# Reshaping a nanobody against a DUF4160 protein

Our target is a DUF4160 domain-containing protein from Pseudomonadota: MVTTARFDDVRVVIYSNDHRPCHVHVMNWEHEAVFHLRCPEGPPQLRINYGFTYRRLKLLCALLTEDLAYQCQQWKEIHGDFD

Our starting binder is this nanobody: DVQLVESGGGLVQPGGSLRLSCAYSGSTYYIQFMDWYRQAPGKERELVAGIIFPEDPSADSTNYADSVKGRFTISRDSAKNTVYLQMNSLKPEDTAVYYCNALDLGPGSVSDYWGQGTQVTVSS

The site combines a target loop around Pro43, a strand around Gln45, and a helical surface running from Tyr54 past Lys58 to Thr65. All three CDR loops of the binder reach it. Numbering is sequential along each chain, rather than by an antibody scheme. Every structure and effect you will see is computed, not measured.

## Round 1: Tyr29Trp and Met34Ile

We begin in CDR1, where Tyr29 rests on target Pro43 and Met34 grazes target Tyr54. The Tyr29Trp, Met34Ile complex is predicted to hold about as tightly as the start. Tryptophan stays on Pro43 and hydrogen-bonds to the target's Gly42 backbone, while isoleucine remains peripheral. We keep neither change.

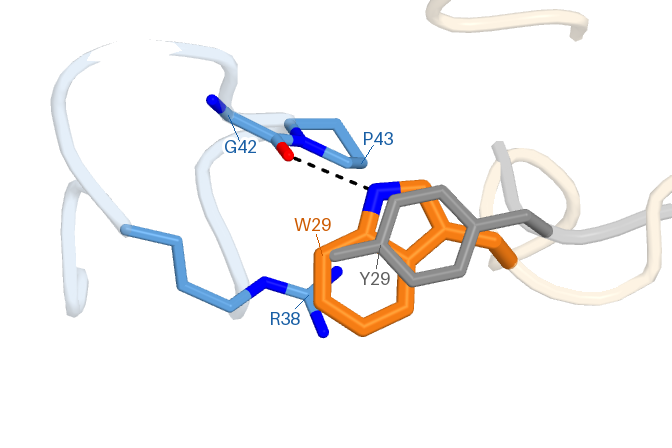
Tyr29Trp beside target Arg38, Gly42 and Pro43, with the old side chain gray, the new one orange and the target blue. Here and below, any dashes link polar atoms that lie close in one sampled model; a bond that most other predictions lack is treated as absent in the text.

## Round 2: Gly106Arg

In CDR3, Gly106 only brushes target Thr65. According to the prediction, Gly106Arg binds better than the best design so far, so we keep it. Arginine itself hardly reaches the target, but binder Pro107 now meets Thr65, and the backbones of Gly108 and Val110 hydrogen-bond to target Glu66. Replacing a flexible glycine may settle the loop against the helix.

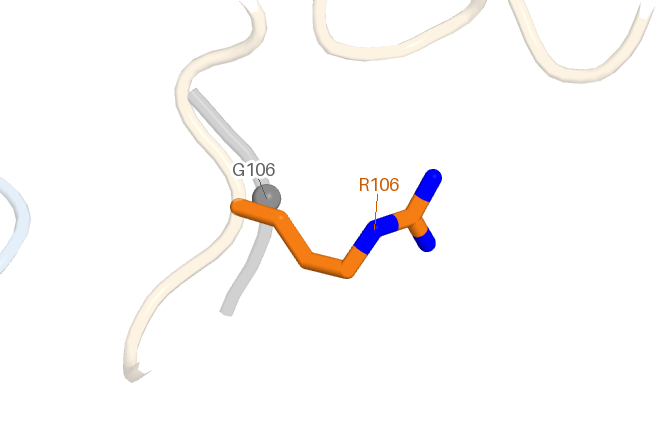
Gly106Arg, with no target residue close enough to be drawn.

## Round 3: Gln32Asn and Val110Ala

Gln32, in CDR1, lies against target Pro43 and Gln45; Val110, in CDR3, against Thr65 and Glu66. In silico, affinity declines with this pair. Asparagine hydrogen-bonds to the target's Pro44 backbone, but alanine loses steady contact, and binder Leu103, Leu105 and Gly108 each lose a helix contact. A loosened CDR3 is plausible, though we cannot separate the changes.

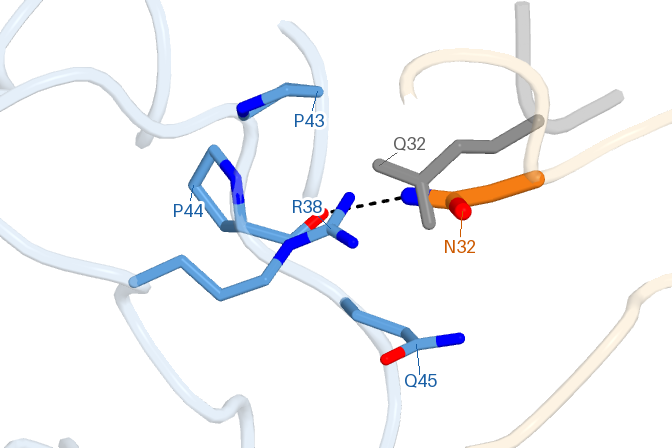
Gln32Asn near target Pro43, Pro44 and Gln45.

## Round 4: Asp35Glu and Arg106Met

Asp35, in CDR1, hydrogen-bonds to target Tyr54 and forms a salt bridge with Lys58. Arg106 skims Thr65 and Glu66. The computed verdict on Asp35Glu with Arg106Met is a loss. Glutamate keeps both polar links and methionine finds target Pro43, but binder Ile51 loses its backbone hydrogen bond to Tyr54. The longer acid may shift the fit, or the arginine may be missed.

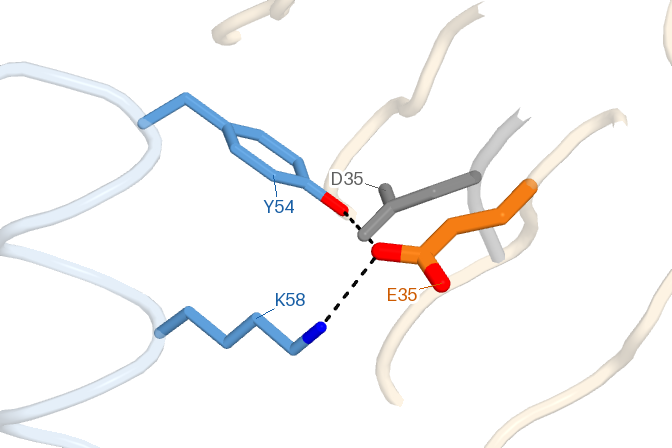
Asp35Glu beside target Tyr54 and Lys58.

## Round 5: Glu55Asp

Over in CDR2, Glu55 leans on target Gln45. With Glu55Asp, we can expect the best design so far to be matched. Aspartate adds a hydrogen bond to target His36 and a salt bridge with Arg47, perhaps offset by the cost of shedding water. Glutamate stays.

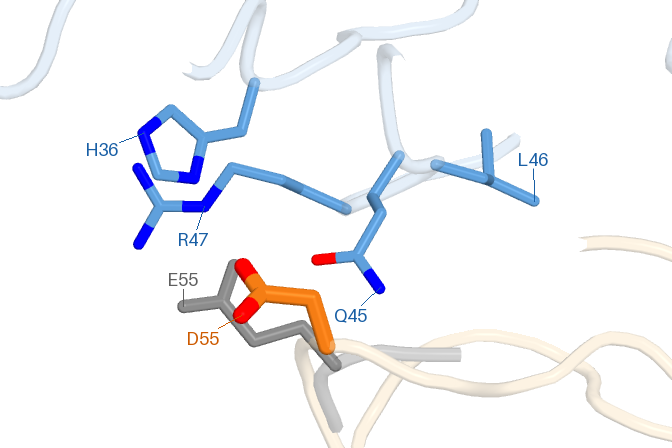
Glu55Asp among target His36, Gln45, Leu46 and Arg47.

## Round 6: Pro54Ala

Next door, the binder's Pro54 makes glancing contact with target Gln45 and Leu46. My read of the prediction for Pro54Ala is a gain in affinity, and we carry it forward. Alanine nestles against Leu46, and binder Ile52 reaches target Leu46 and Leu57, although binder Phe53 loses a backbone hydrogen bond to Gln45. Removing the rigid ring probably lets CDR2 settle onto these hydrophobic leucines.

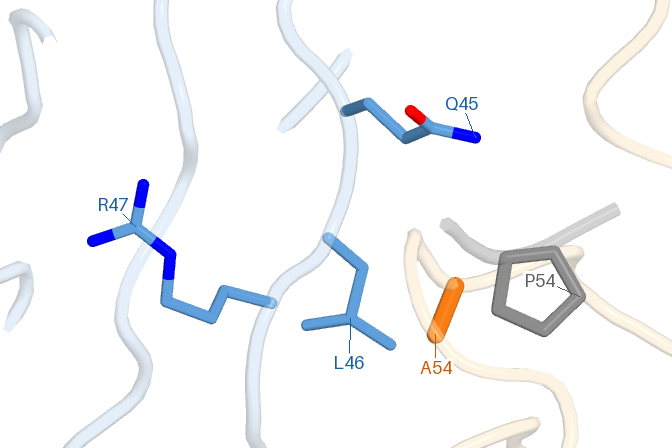
Pro54Ala beside target Gln45, Leu46 and Arg47.

## Round 7: Pro107Ser

The binder's Pro107, in CDR3, sits on target Thr65. The Pro107Ser complex is modelled as about as tight as the best design so far. Serine makes no lasting contact, and binder Gly108 loses its hydrogen bond to Glu66, so both contacts look dispensable. Proline stays.

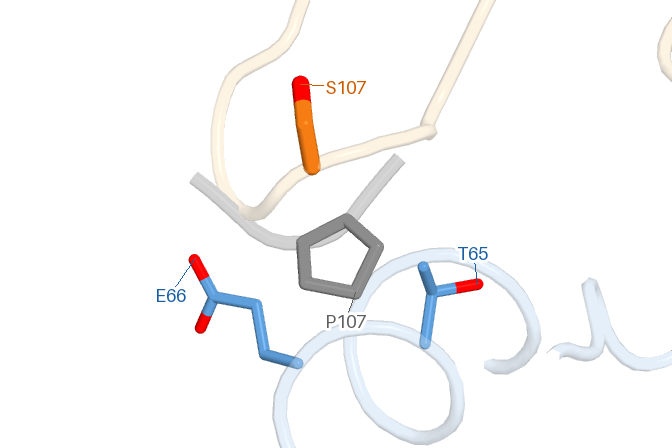
Pro107Ser near target Thr65 and Glu66.

## Round 8: Glu55Ala

By now, binder Glu55 lies against target His36, Gln45 and Arg47, hydrogen-bonding to His36, forming a salt bridge with Arg47 and pairing backbones with Leu46. According to the prediction, Glu55Ala binds far worse. Alanine keeps only the Gln45 contact and the backbone bond. It seems too small to cover this patch, having lost both His36 and Arg47.

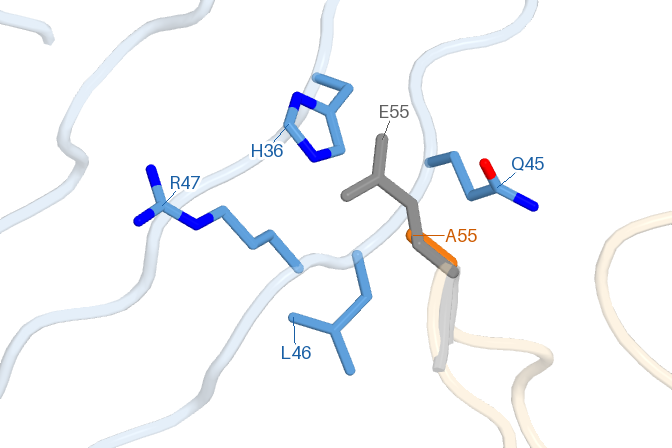
Glu55Ala among target His36, Gln45, Leu46 and Arg47.

## Round 9: Phe33Tyr

Phe33, in CDR1, presses on target Lys58 and Cys61. In silico, Phe33Tyr has affinity on par with the best design so far. Tyrosine keeps Lys58 but leaves Cys61, and its hydroxyl finds no target partner, suggesting that the added polarity offers little. We pass on it.

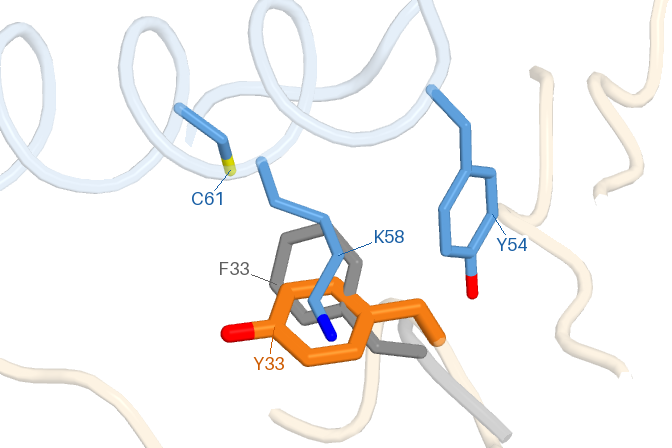
Phe33Tyr near target Tyr54, Lys58 and Cys61.

## Round 10: Glu55Thr

We return to Glu55, with its links to target His36, Gln45, Leu46 and Arg47. The computed verdict on Glu55Thr is neutral, and glutamate remains. Threonine has no salt bridge, yet keeps the backbone bond and lies against Gln45 and His36. Since alanine misses His36, reaching that ring may matter more than charge.

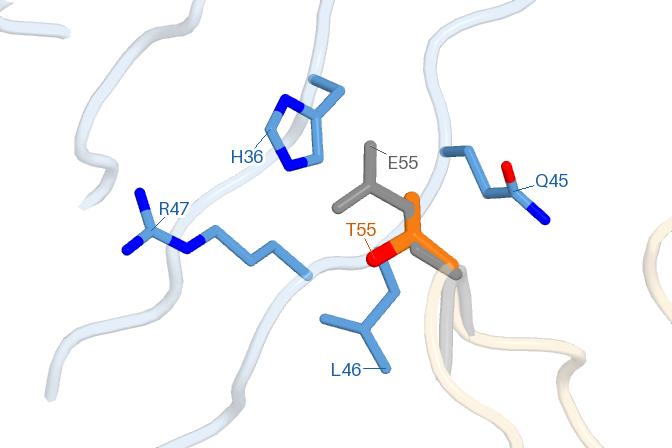
Glu55Thr among target His36, Gln45, Leu46 and Arg47.

## Round 11: Gly50Asn and Gly108Tyr

Gly50, in CDR2, just grazes target Tyr54, while the backbone of Gly108, in CDR3, hydrogen-bonds to Glu66. With both changes, the best design so far is predicted to remain much the better binder. The new tyrosine keeps the Glu66 bond. Asparagine presses on Tyr54, while binder Ile51 loses its bond there and Ile52 leaves target Leu57 and Lys58. I suspect crowding at position 50, but neither change is tested alone.

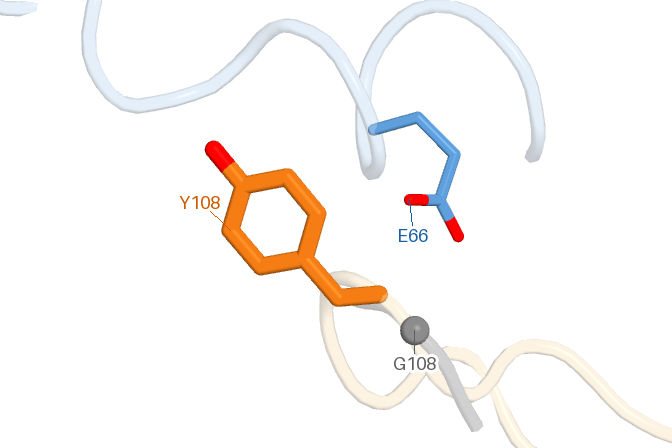
Gly108Tyr beside target Glu66.

## Round 12: Gly108Ala

Again we take Gly108 and its backbone bond to target Glu66. My read of the prediction for Gly108Ala is no real difference. Alanine has no steady target contact, another sign that this bond contributes little. Glycine stays.

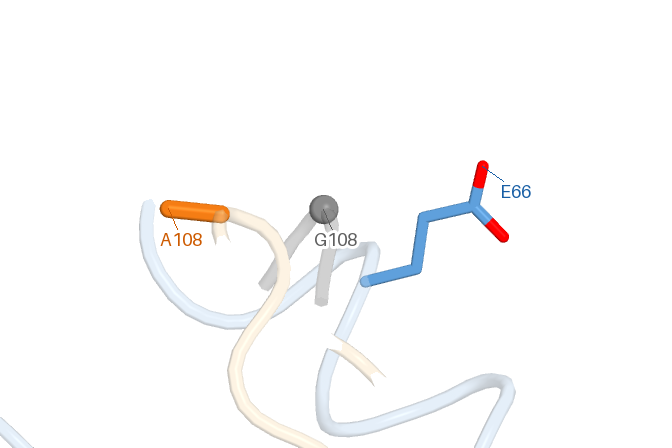
Gly108Ala near target Glu66.

## Round 13: Tyr29Asp and Gly108Glu

Tyr29 now covers target Gly42 and Pro43 and hydrogen-bonds to the Gly42 backbone; Gly108 still holds Glu66. The Tyr29Asp, Gly108Glu complex is predicted to be about as tight as the best design so far. Aspartate merely brushes target Arg38, and glutamate makes no lasting contact. Both positions appear forgiving, unless the effects cancel. We keep neither.

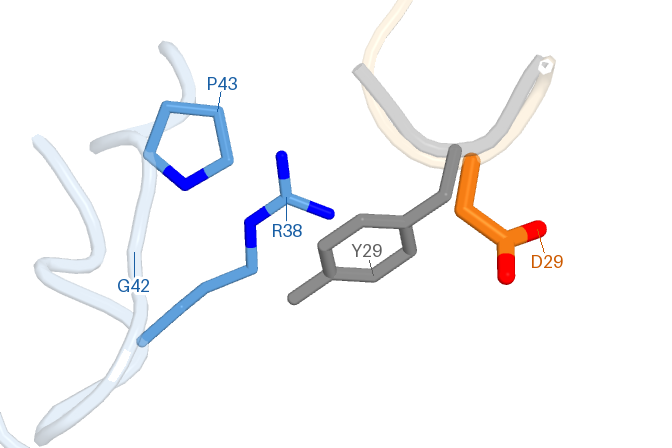
Tyr29Asp near target Arg38, Gly42 and Pro43.

## Round 14: Tyr29Arg and Phe33Val

Here both changes fall in CDR1: Tyr29 on target Gly42 and Pro43, and Phe33 on Lys58 and Cys61. According to the prediction, this variant binds better, and we keep both. Arginine retains the Gly42 bond, despite a like charge nearby in target Arg38, and valine retains Lys58. Binder Gln32 trades its Pro44 hydrogen bond for one to Gln45, while Leu103 gains Lys58 and Leu105 gains Thr65. The smaller valine may let CDR3 close in, but the credit belongs to the pair.

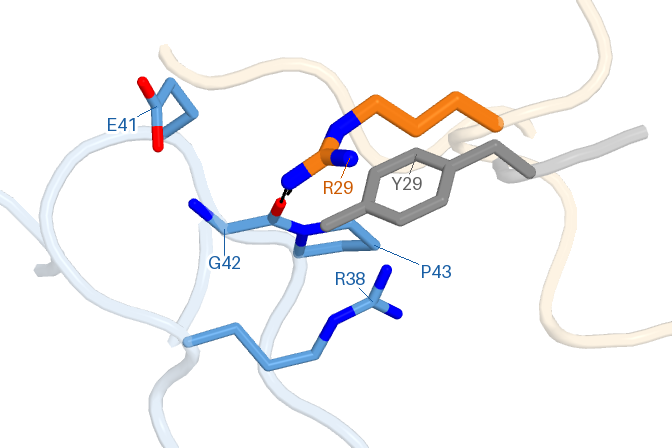
Tyr29Arg near target Arg38, Glu41, Gly42 and Pro43.

## Round 15: Asp35Phe

Asp35 still links target Tyr54 and Lys58. In silico, affinity falls sharply with Asp35Phe. The ring touches Lys58 but can supply neither the salt bridge nor the hydrogen bond. Binder Ile51 also loses its bond to Tyr54, and Leu103 leaves Lys58. Both lost polarity and added bulk are likely costs.

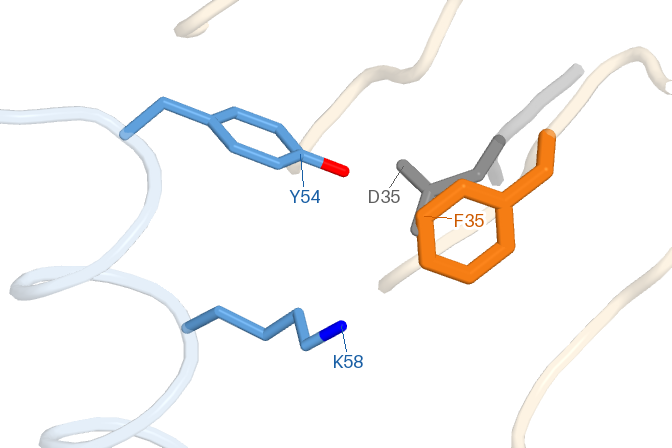
Asp35Phe beside target Tyr54 and Lys58.

## Round 16: Gln32Gly

Gln32 lies on target Pro43 and Gln45, hydrogen-bonding to the latter. The computed verdict on Gln32Gly is neutral, so glutamine stays. Glycine gives up those contacts, and the structure does not explain why that costs so little. It does point suspicion for round 3 toward Val110Ala, albeit on a different background.

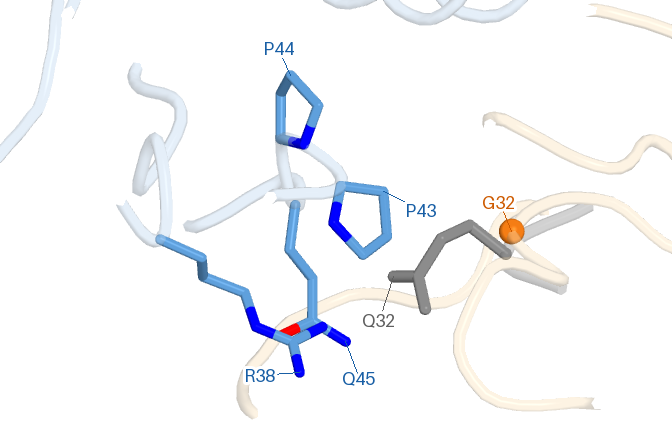
Gln32Gly near target Pro43, Pro44 and Gln45.

## Round 17: Glu55Tyr

Glu55 continues to engage target His36, Gln45, Leu46 and Arg47. With Glu55Tyr, we can again expect a match for the best design so far, so we leave glutamate in place. Tyrosine keeps only contact with His36 and the backbone bond to Leu46. Every tolerated replacement here reaches His36, which supports that contact as the important one.

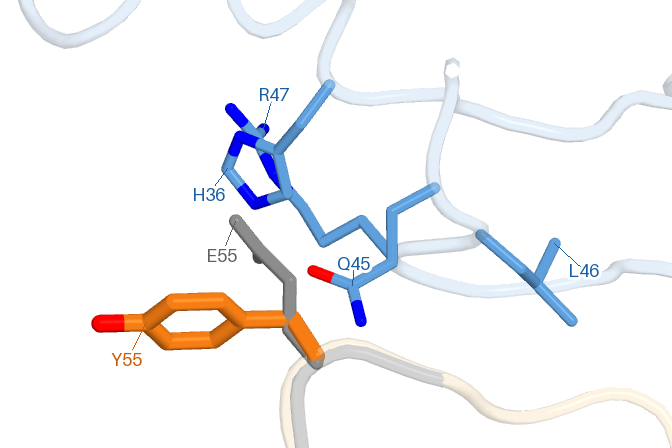
Glu55Tyr among target His36, Gln45, Leu46 and Arg47.

## The resulting design

The best design overall carries Tyr29Arg, Phe33Val, Pro54Ala and Gly106Arg: DVQLVESGGGLVQPGGSLRLSCAYSGSTRYIQVMDWYRQAPGKERELVAGIIFAEDPSADSTNYADSVKGRFTISRDSAKNTVYLQMNSLKPEDTAVYYCNALDLRPGSVSDYWGQGTQVTVSS

Its modelled interface is confident, and it is predicted to bind far better than the start.

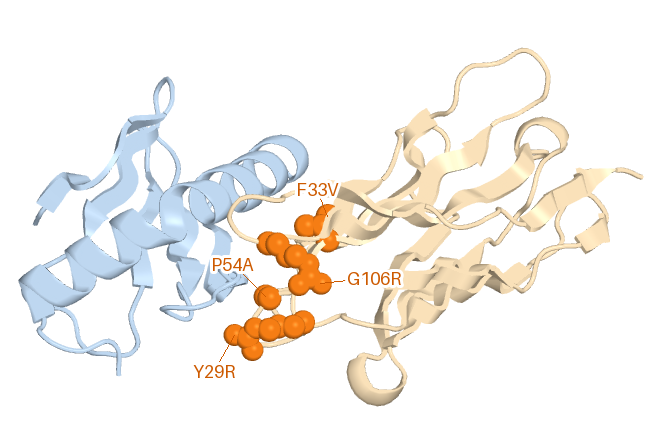
The whole final complex, with the target pale blue, the binder pale orange and the side chains that differ from the start as orange spheres.

## What this target wants

The predictions favor a short acid at binder position 35, linking target Tyr54 and Lys58, and an intact backbone bond from binder Ile51 to Tyr54. That bond disappears in three of the five losing rounds. They argue against bulk at 35 and, less certainly, at 50.

Along the target's strand, they favor alanine over proline at binder position 54, with Ile52 against the target's leucines. Position 55 seems to need a side chain that reaches target His36: glutamate, aspartate, threonine and tyrosine all serve, while alanine is one to avoid.

Along the helix, the favored design has hydrophobic Leu103, Leu105 and Val110, with arginine rather than glycine at 106. Arg29 and Val33 are supported only together. Binder positions 32, 107 and 108 can each give up their contacts at little predicted cost, so the predictions seem to reward well-seated loops more than extra hydrogen bonds at the edge.